Designing an antibody Fv against UreE 1

This site on urease accessory protein UreE 1, from Pseudomonas syringae pv. tomato, posed a problem of mixed chemistry. Arginines lay among acidic residues, beside hydrophobic side chains and an exposed strand edge, and any polar group covered by a binder needed a partner to replace water. All structures and binding outcomes described here were computed rather than measured.

Target sequence: MLILDRILGQASDPALADRLHDLSHAGQVETLSLSGSDIQRHRLRLASDRGTDCAIRLERHQQLRNGSVLMLDSQRAIVVQMQDQHYLDLLPRDSAAALELGYFAGNMHWAVRFAGDTLQIPLNGPEADYLERLAPMLADGRVRRA

Starting design: VH: QVQLQESGPGLVKPSETLSLTCTVSGFSVSDSSWHWVRQAPGKGLEWLGVIFDDGDTEYNTPFTSRLTISVDTSKNQFSLKLSSVTAADTAVYYCARDRSGGLDHWGQGTLVTVSS VL: EIVLTQSPDFQSVTPKEKVTITCRASQSISSRVHWYQQKPDQSPKLLIKHASTLQSGIPSRFSGSGSGTDFTLTINSLEAEDAATYYCQQVYEYPLTFGQGTKLEIK

Predicted starting complex, target first:
């Protein structure tokens, strides 16, 4: 199990870019895919995209970011990649439906975001589970998928 | 000031279990990773294992079946148990604090002799 | 598991001289090497982290360098108090391993 106990820099850093470019052409760059909650952690165990078992063991003052480089040697690099968050986009029919949708999403403890008239629900599980809970509002036209 | 102190029996009979405790002062045992390292008389350092702040452990390969490292947060201590000891386990045992992979504080060490 | 081989095993040195101790890894370990000093009848003391980062409170005469498989600890102007055994440690993967040690004595 590899030990990743410090952040060496960012993949965008000019000092690292040529080395990372060369390793990437050789197929020797591995990624650690982290969720938004995982990227806040200082200690976790996970496998890379190549199946390498890794132990992240950072001090509390260090903060992982998308593109953080955790390993860089002549044979490999290991780089953090933040997972894209998928959203379910919902468009309420009118102001009353928007209030009902907002209240419902708040009761469900969904960390929604707003884009104009669209309410966006982060999917932390199967989309079907969210649609099932929203079924009454979808069926009667108060809310539609955008 | 962080201080570590090993304690336990200095003499253990063959086939029995070696049991040591490291008492931590000036720092919470819950806020770091903790290692055991030993040194046979006249020999080099040998890493035994580590316990992390979440209770997960990693042990050196020859010890995976015999070694247990644990934490007692109520006493601010962590401990080592090494079962089925032989004369080859005679050594000075050190506890140490891990800081970004470096062992930056060490106990004084305690000699454990395995003898019939 | 990663084997670290130090050189020399033993060196008798004159004060004020430059001393170089090497550590060679059995595989590439990036810069993931630490150096420790152990004086007679004392616990080890961390000198250098990650090949070259000098720890707080360690005299500036100590320095480290290297990456990949070859690492060096340098004492630029040896003092009598530096008589000790020096160990490298790899922190690239579990299990952690130490070099066999290099003993420095004062002439």
């Amino acid at each position: 199990m590899l030990i990743l106990d410090r952040i060496l820099g960012q993949a965008s850093d000019p000092a690292l870019a040529d080395r990372l470019h060369d390793l990437s052409h050789a197929g020797q760059v591995e990624t650690l895919s982290l969720s938004g909650s995982d990227i806040q952690r200082h200690r976790l165990r996970l496998a890379s995209d190549r199946g390498t078992d890794c132990a992240i063991r950072l001090e509390r003052h260090q903060q992982l970011r998308n593109g953080s480089v955790l390993m860089l040697d002549s044979q490999r690099a290991i780089v953090v990649q933040m997972q894209d968050q998928h959203y379910l986009d919902l468009l309420p029919r009118d102001s009353a439906a928007a209030l009902e949708l907002g209240y419902f999403a708040g009761n469900m403890h969904w960390a929604v975001r707003f884009a104009g008239d669209t309410l966006q629900i982060p999917l932390n599980g199967p989309e079907a589970d969210y649609l099932e809970r929203l079924a009454p509002m979808l069926a009667d036209g108060r809310v539609r998928r955008a | 000031q962080v201080q570590l102190q090993e304690s336990g029996p200095g003499l253990v009979k063959p086939s029995e279990t070696l049991s040591l405790t490291c008492t931590v002062s000036g720092f919470s045992v819950s806020d770091s990773s903790w290692h055991w390292v030993r040194q046979a008389p006249g020999k080099g350092l040998e890493w035994l294992g580590v316990i992390f702040d979440d209770g997960d452990t990693e042990y050196n390969t020859p010890f995976t079946s015999r070694l247990t490292i644990s934490v007692d947060t109520s006493k601010n201590q962590f401990s080592l148990k090494l079962s089925s000891v032989t004369a080859a386990d005679t050594a000075v045992y050190y506890c140490a604090r891990d800081r970004s992979g470096g062992l930056d504080h060490w106990g004084q060490g305690t000699l454990v002799t395995v003898s019939s | 598991e990663i084997v670290l081989t130090q050189s020399p095993d033993f060196q008798s040195v004159t004060p004020k001289e430059k001393v170089t101790i090497t550590c060679r890894a059995s595989q590439s370990i990036s810069s993931r090497v630490h150096w420790y000093q152990q004086k007679p009848d004392q616990s080890p003391k961390l000198l250098i982290k990650h090949a070259s980062t000098l720890q707080s409170g360690i005299p500036s005469r100590f320095s480290g360098s290297g990456s990949g498989t070859d690492f060096t600890l340098t004492i630029n102007s040896l003092e009598a108090e530096d008589a000790a055994t020096y160990y490298c440690q790899q922190v690239y993967e579990y299990p952690l391993t130490f070099g066999q040690g290099t003993k420095l004595e004062i002439k």

Numbering runs sequentially along each chain. Binder residues are marked VH or VL, and unmarked residues belong to the target. At the start, VL Tyr92 and VL Tyr94 made backbone hydrogen bonds with Ile3 and Met1, respectively. Salt bridges joined VL Arg32 to Asp5, VH Asp53 to Arg43 and VH Glu58 to Arg45. Each round applied one or two swaps to the working design, the best found so far, and was compared with it.

1. Swapping VL tyrosine 94 to glutamine, in CDR-L3, was predicted to diminish binding. Glutamine kept the backbone bond to Met1 and still lay against Met1 and Ile3, but hydrogen bonds from VH Ser100 to Glu59 and VL Arg32 to Ile3 disappeared. An aromatic ring probably suited this hydrophobic patch better than an amide, and tyrosine stayed.

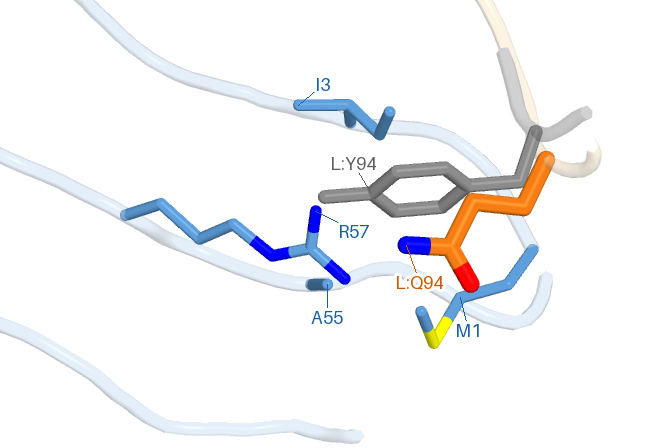
VL tyrosine 94 to glutamine near Met1 and Ile3, with the old side chain gray, the new one orange and target residues blue. These views use one predicted model apiece and draw its polar contacts as dashes; a bond that most other predictions lack is treated as absent in the text.

2. VH serine 32 to threonine in CDR-H1, together with VH serine 100 to alanine in CDR-H3, left computed binding about level. Threonine turned a glancing contact with Arg43 into a hydrogen bond. Alanine lacked serine's hydroxyl but bonded to Glu59 through its backbone, which may have compensated. Neither swap was kept.

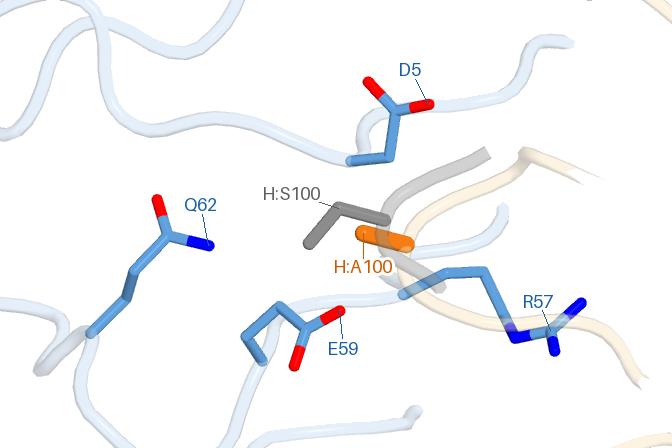
VH serine 100 to alanine, with Asp5, Arg57 and Glu59.

3. With VH arginine 99 to threonine in CDR-H3 and VL glutamate 93 to aspartate in CDR-L3, computed binding went down. Both original residues had only grazed the target, whereas threonine rested against Glu59 and aspartate bonded to the Met1 backbone. However, VL Arg32 lost its hold on Ile3 and Met71, possibly outweighing those gains. The pair was discarded.

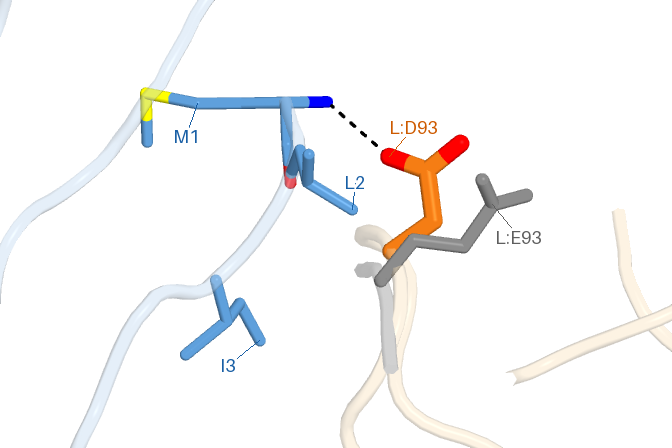
VL glutamate 93 to aspartate, with Met1, Leu2 and Ile3.

4. Combining VH serine 33 to leucine in CDR-H1 with VL histidine 50 to glutamine in CDR-L2 was predicted to diminish binding. Leucine traded a hydrogen bond to Arg43 for packing against Arg57. Glutamine preserved the hydrogen bond to Asp5 but not that to Arg6. Removing a polar partner from either arginine could have been responsible, and both swaps were dropped.

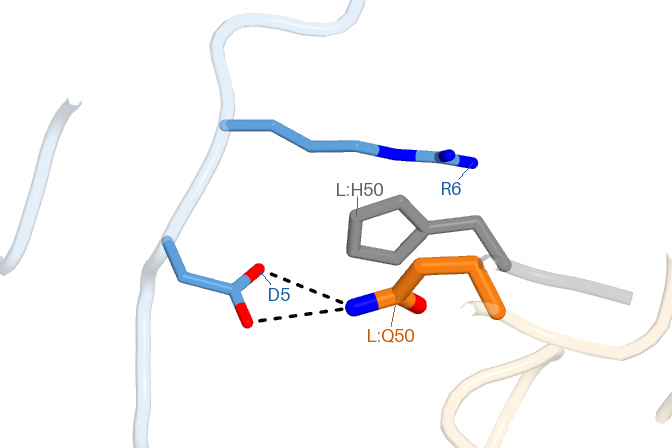
VL histidine 50 to glutamine, with Asp5 and Arg6.

5. With VH arginine 99 to tyrosine in CDR-H3 and VL serine 31 to aspartate in CDR-L1, computed binding went up sharply. Tyrosine made a backbone hydrogen bond to Arg43, where arginine had merely brushed Glu59. Aspartate gave a previously idle position a salt bridge to Arg6. Both swaps made the binder less positive, plausibly suiting an arginine-rich surface, though this round could not separate their effects. Both entered the working design.

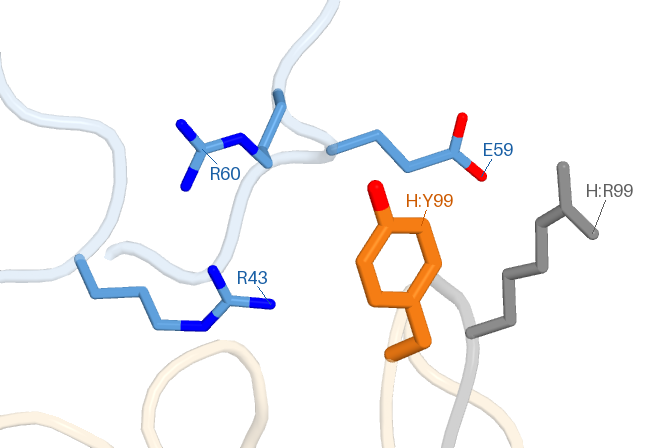
VH arginine 99 to tyrosine, with Arg43, Glu59 and Arg60.

6. Swapping VL arginine 32 to isoleucine, in CDR-L1, hardly moved computed binding. Isoleucine gave up the Asp5 salt bridge and the hydrogen bonds to the Ile3 and Leu70 backbones. It also removed a positive charge close to Arg6, and relief of that repulsion may have offset the losses. Arginine remained.

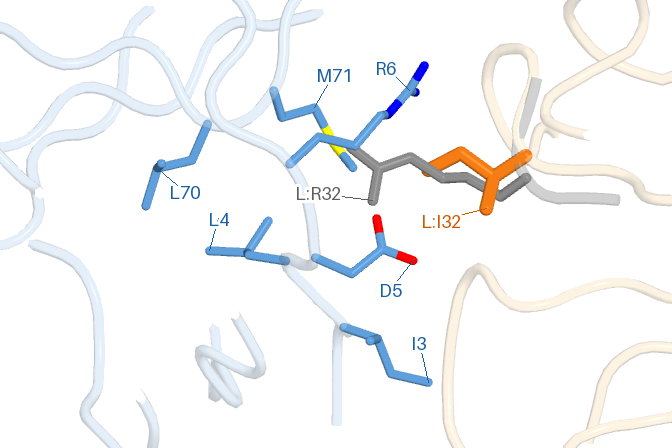
VL arginine 32 to isoleucine, with Ile3, Asp5, Arg6, Leu70 and Met71.

7. VH serine 33 to aspartate, in CDR-H1, was predicted to boost binding slightly. In the working design, serine had only skimmed Arg43 and Arg57, while aspartate formed a salt bridge with Arg43. A short acid apparently fitted beside these arginines, and it was carried forward.

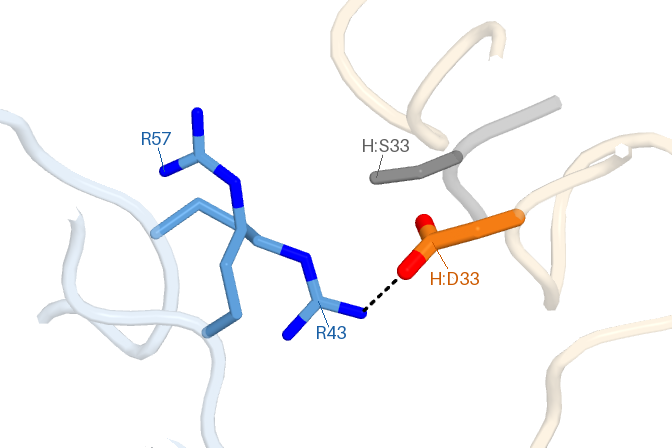
VH serine 33 to aspartate, with Arg43 and Arg57.

8. After VH glycine 101 to serine, in CDR-H3, computed binding stayed about the same. Serine touched and hydrogen-bonded to Asp5, which glycine had scarcely reached, but VH Asp53 lost its salt bridge to Arg43. Gain and loss may have cancelled, and glycine was retained.

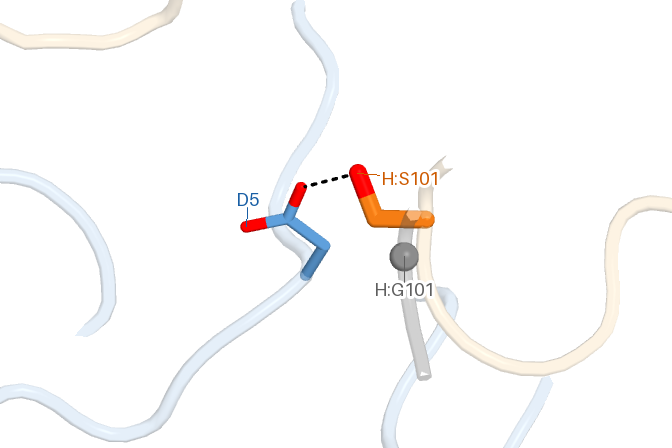
VH glycine 101 to serine, with Asp5.

9. VH serine 32 to threonine, in CDR-H1, was now tried alone, and computed binding went up slightly. Serine had no lasting target contact, and threonine only brushed Arg43, although VH Phe52 gained packing against Arg45. The contacts offered no firm explanation for this small gain. Threonine joined the working design.

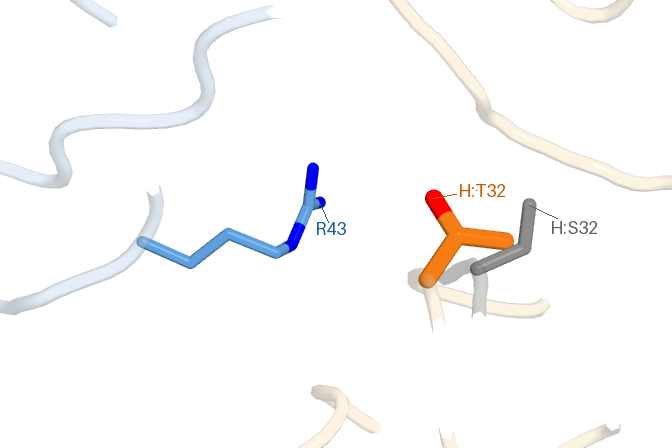
VH serine 32 to threonine near Arg43, with the old binder laid onto the new pose.

10. Repeated on the updated working design, VL tyrosine 94 to glutamine in CDR-L3 was predicted to diminish binding. Its contacts with Met1 and Ile3 again survived, while VL Arg32 lost contacts, this time with Leu70 and Met71. The recurrence suggested that the ring helped seat the neighbouring interface. The swap was rejected.

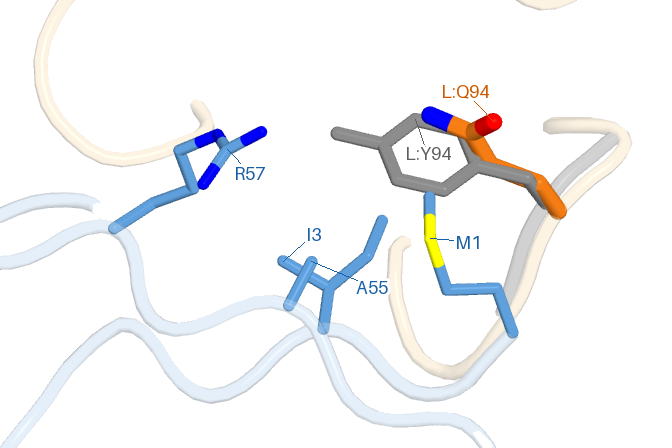
VL tyrosine 94 to glutamine, with Met1, Ile3, Ala55 and Arg57.

11. With VH serine 100 to lysine, in CDR-H3, computed binding went down. Lysine replaced a hydrogen bond to Glu59 with a salt bridge, but the framework residue VL Lys49 lost its own bridge to that glutamate, and VL His50 lost its bond to Arg6. The added charge seemed to compete for an acid that already had a partner. Serine stayed.

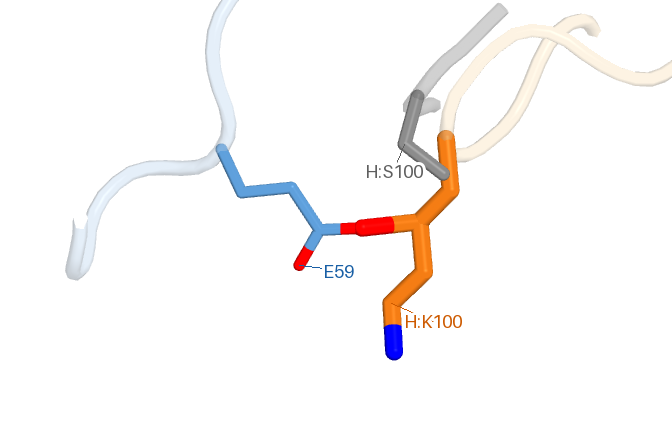
VH serine 100 to lysine, with Glu59.

12. VL leucine 96 to phenylalanine, in CDR-L3, was predicted to diminish binding greatly. The ring pressed against Ile3, which leucine had only grazed, but Glu59 lost its bonds to VH Ser100 and VL Lys49, and VL Arg32 left Met71. The extra bulk may have shifted both chains against the target. Leucine was kept.

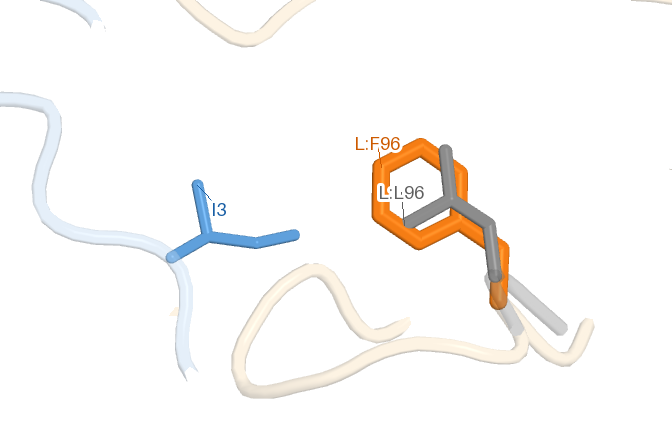
VL leucine 96 to phenylalanine, with Ile3.

13. VH tyrosine 99 to arginine restored the original CDR-H3 residue and left computed binding essentially unchanged. Tyrosine by now only skimmed Arg43 and Glu59, and arginine found no steady partner. This pointed to VL Asp31 as the likelier source of the gain in round 5. The working design retained tyrosine.

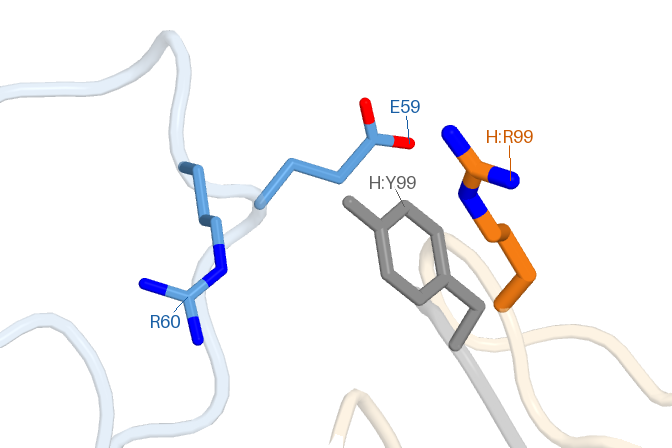
VH tyrosine 99 to arginine, with Glu59 and Arg60.

14. After VH aspartate 33 to glutamate, in CDR-H1, computed binding went down. Both acids bridged Arg43 and Arg57, and glutamate added packing against Arg57, yet VH Phe52 parted from Met1 and VH Ser100 from Glu59. With charge unchanged, the longer side chain probably disturbed the fit. Aspartate stayed.

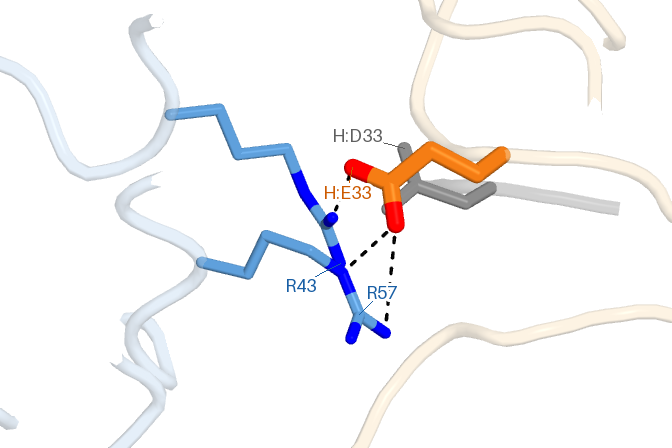
VH aspartate 33 to glutamate, with Arg43 and Arg57.

The best design overall came from round 9 and carried VH Thr32, VH Asp33, VH Tyr99 and VL Asp31. Its computed binding was far above that of the start, and its interface was predicted with confidence.

Final design: VH: QVQLQESGPGLVKPSETLSLTCTVSGFSVSDTDWHWVRQAPGKGLEWLGVIFDDGDTEYNTPFTSRLTISVDTSKNQFSLKLSSVTAADTAVYYCARDYSGGLDHWGQGTLVTVSS VL: EIVLTQSPDFQSVTPKEKVTITCRASQSISDRVHWYQQKPDQSPKLLIKHASTLQSGIPSRFSGSGSGTDFTLTINSLEAEDAATYYCQQVYEYPLTFGQGTKLEIK

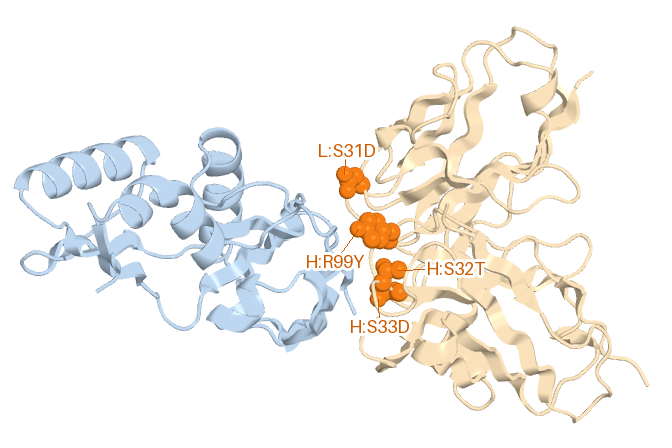
The final complex, with the target pale blue, the binder pale orange and side chains that differ from the start as orange spheres.

Overall, the predictions favored acids facing the target's arginines, especially VL Asp31 at Arg6 and a short aspartate at VH 33 beside Arg43 and Arg57. VH Asp31, VH Asp53 and VH Asp56, never varied, extended this pattern to Arg60, Arg57 and Arg45. Along the target's N-terminus, VL Tyr92 and VL Tyr94 supplied backbone pairing and hydrophobic packing, with the ring preferred over an amide at VL 94. VL Arg32 and VL His50 engaged Asp5, though the arginine was replaceable. A small residue suited VH 100 beside Glu59, while VH 99 accepted tyrosine or arginine. The predictions argued against extra bulk at VL 96, extra length at VH 33 and a competing lysine at VH 100, each of which added a local contact while losing others across the interface.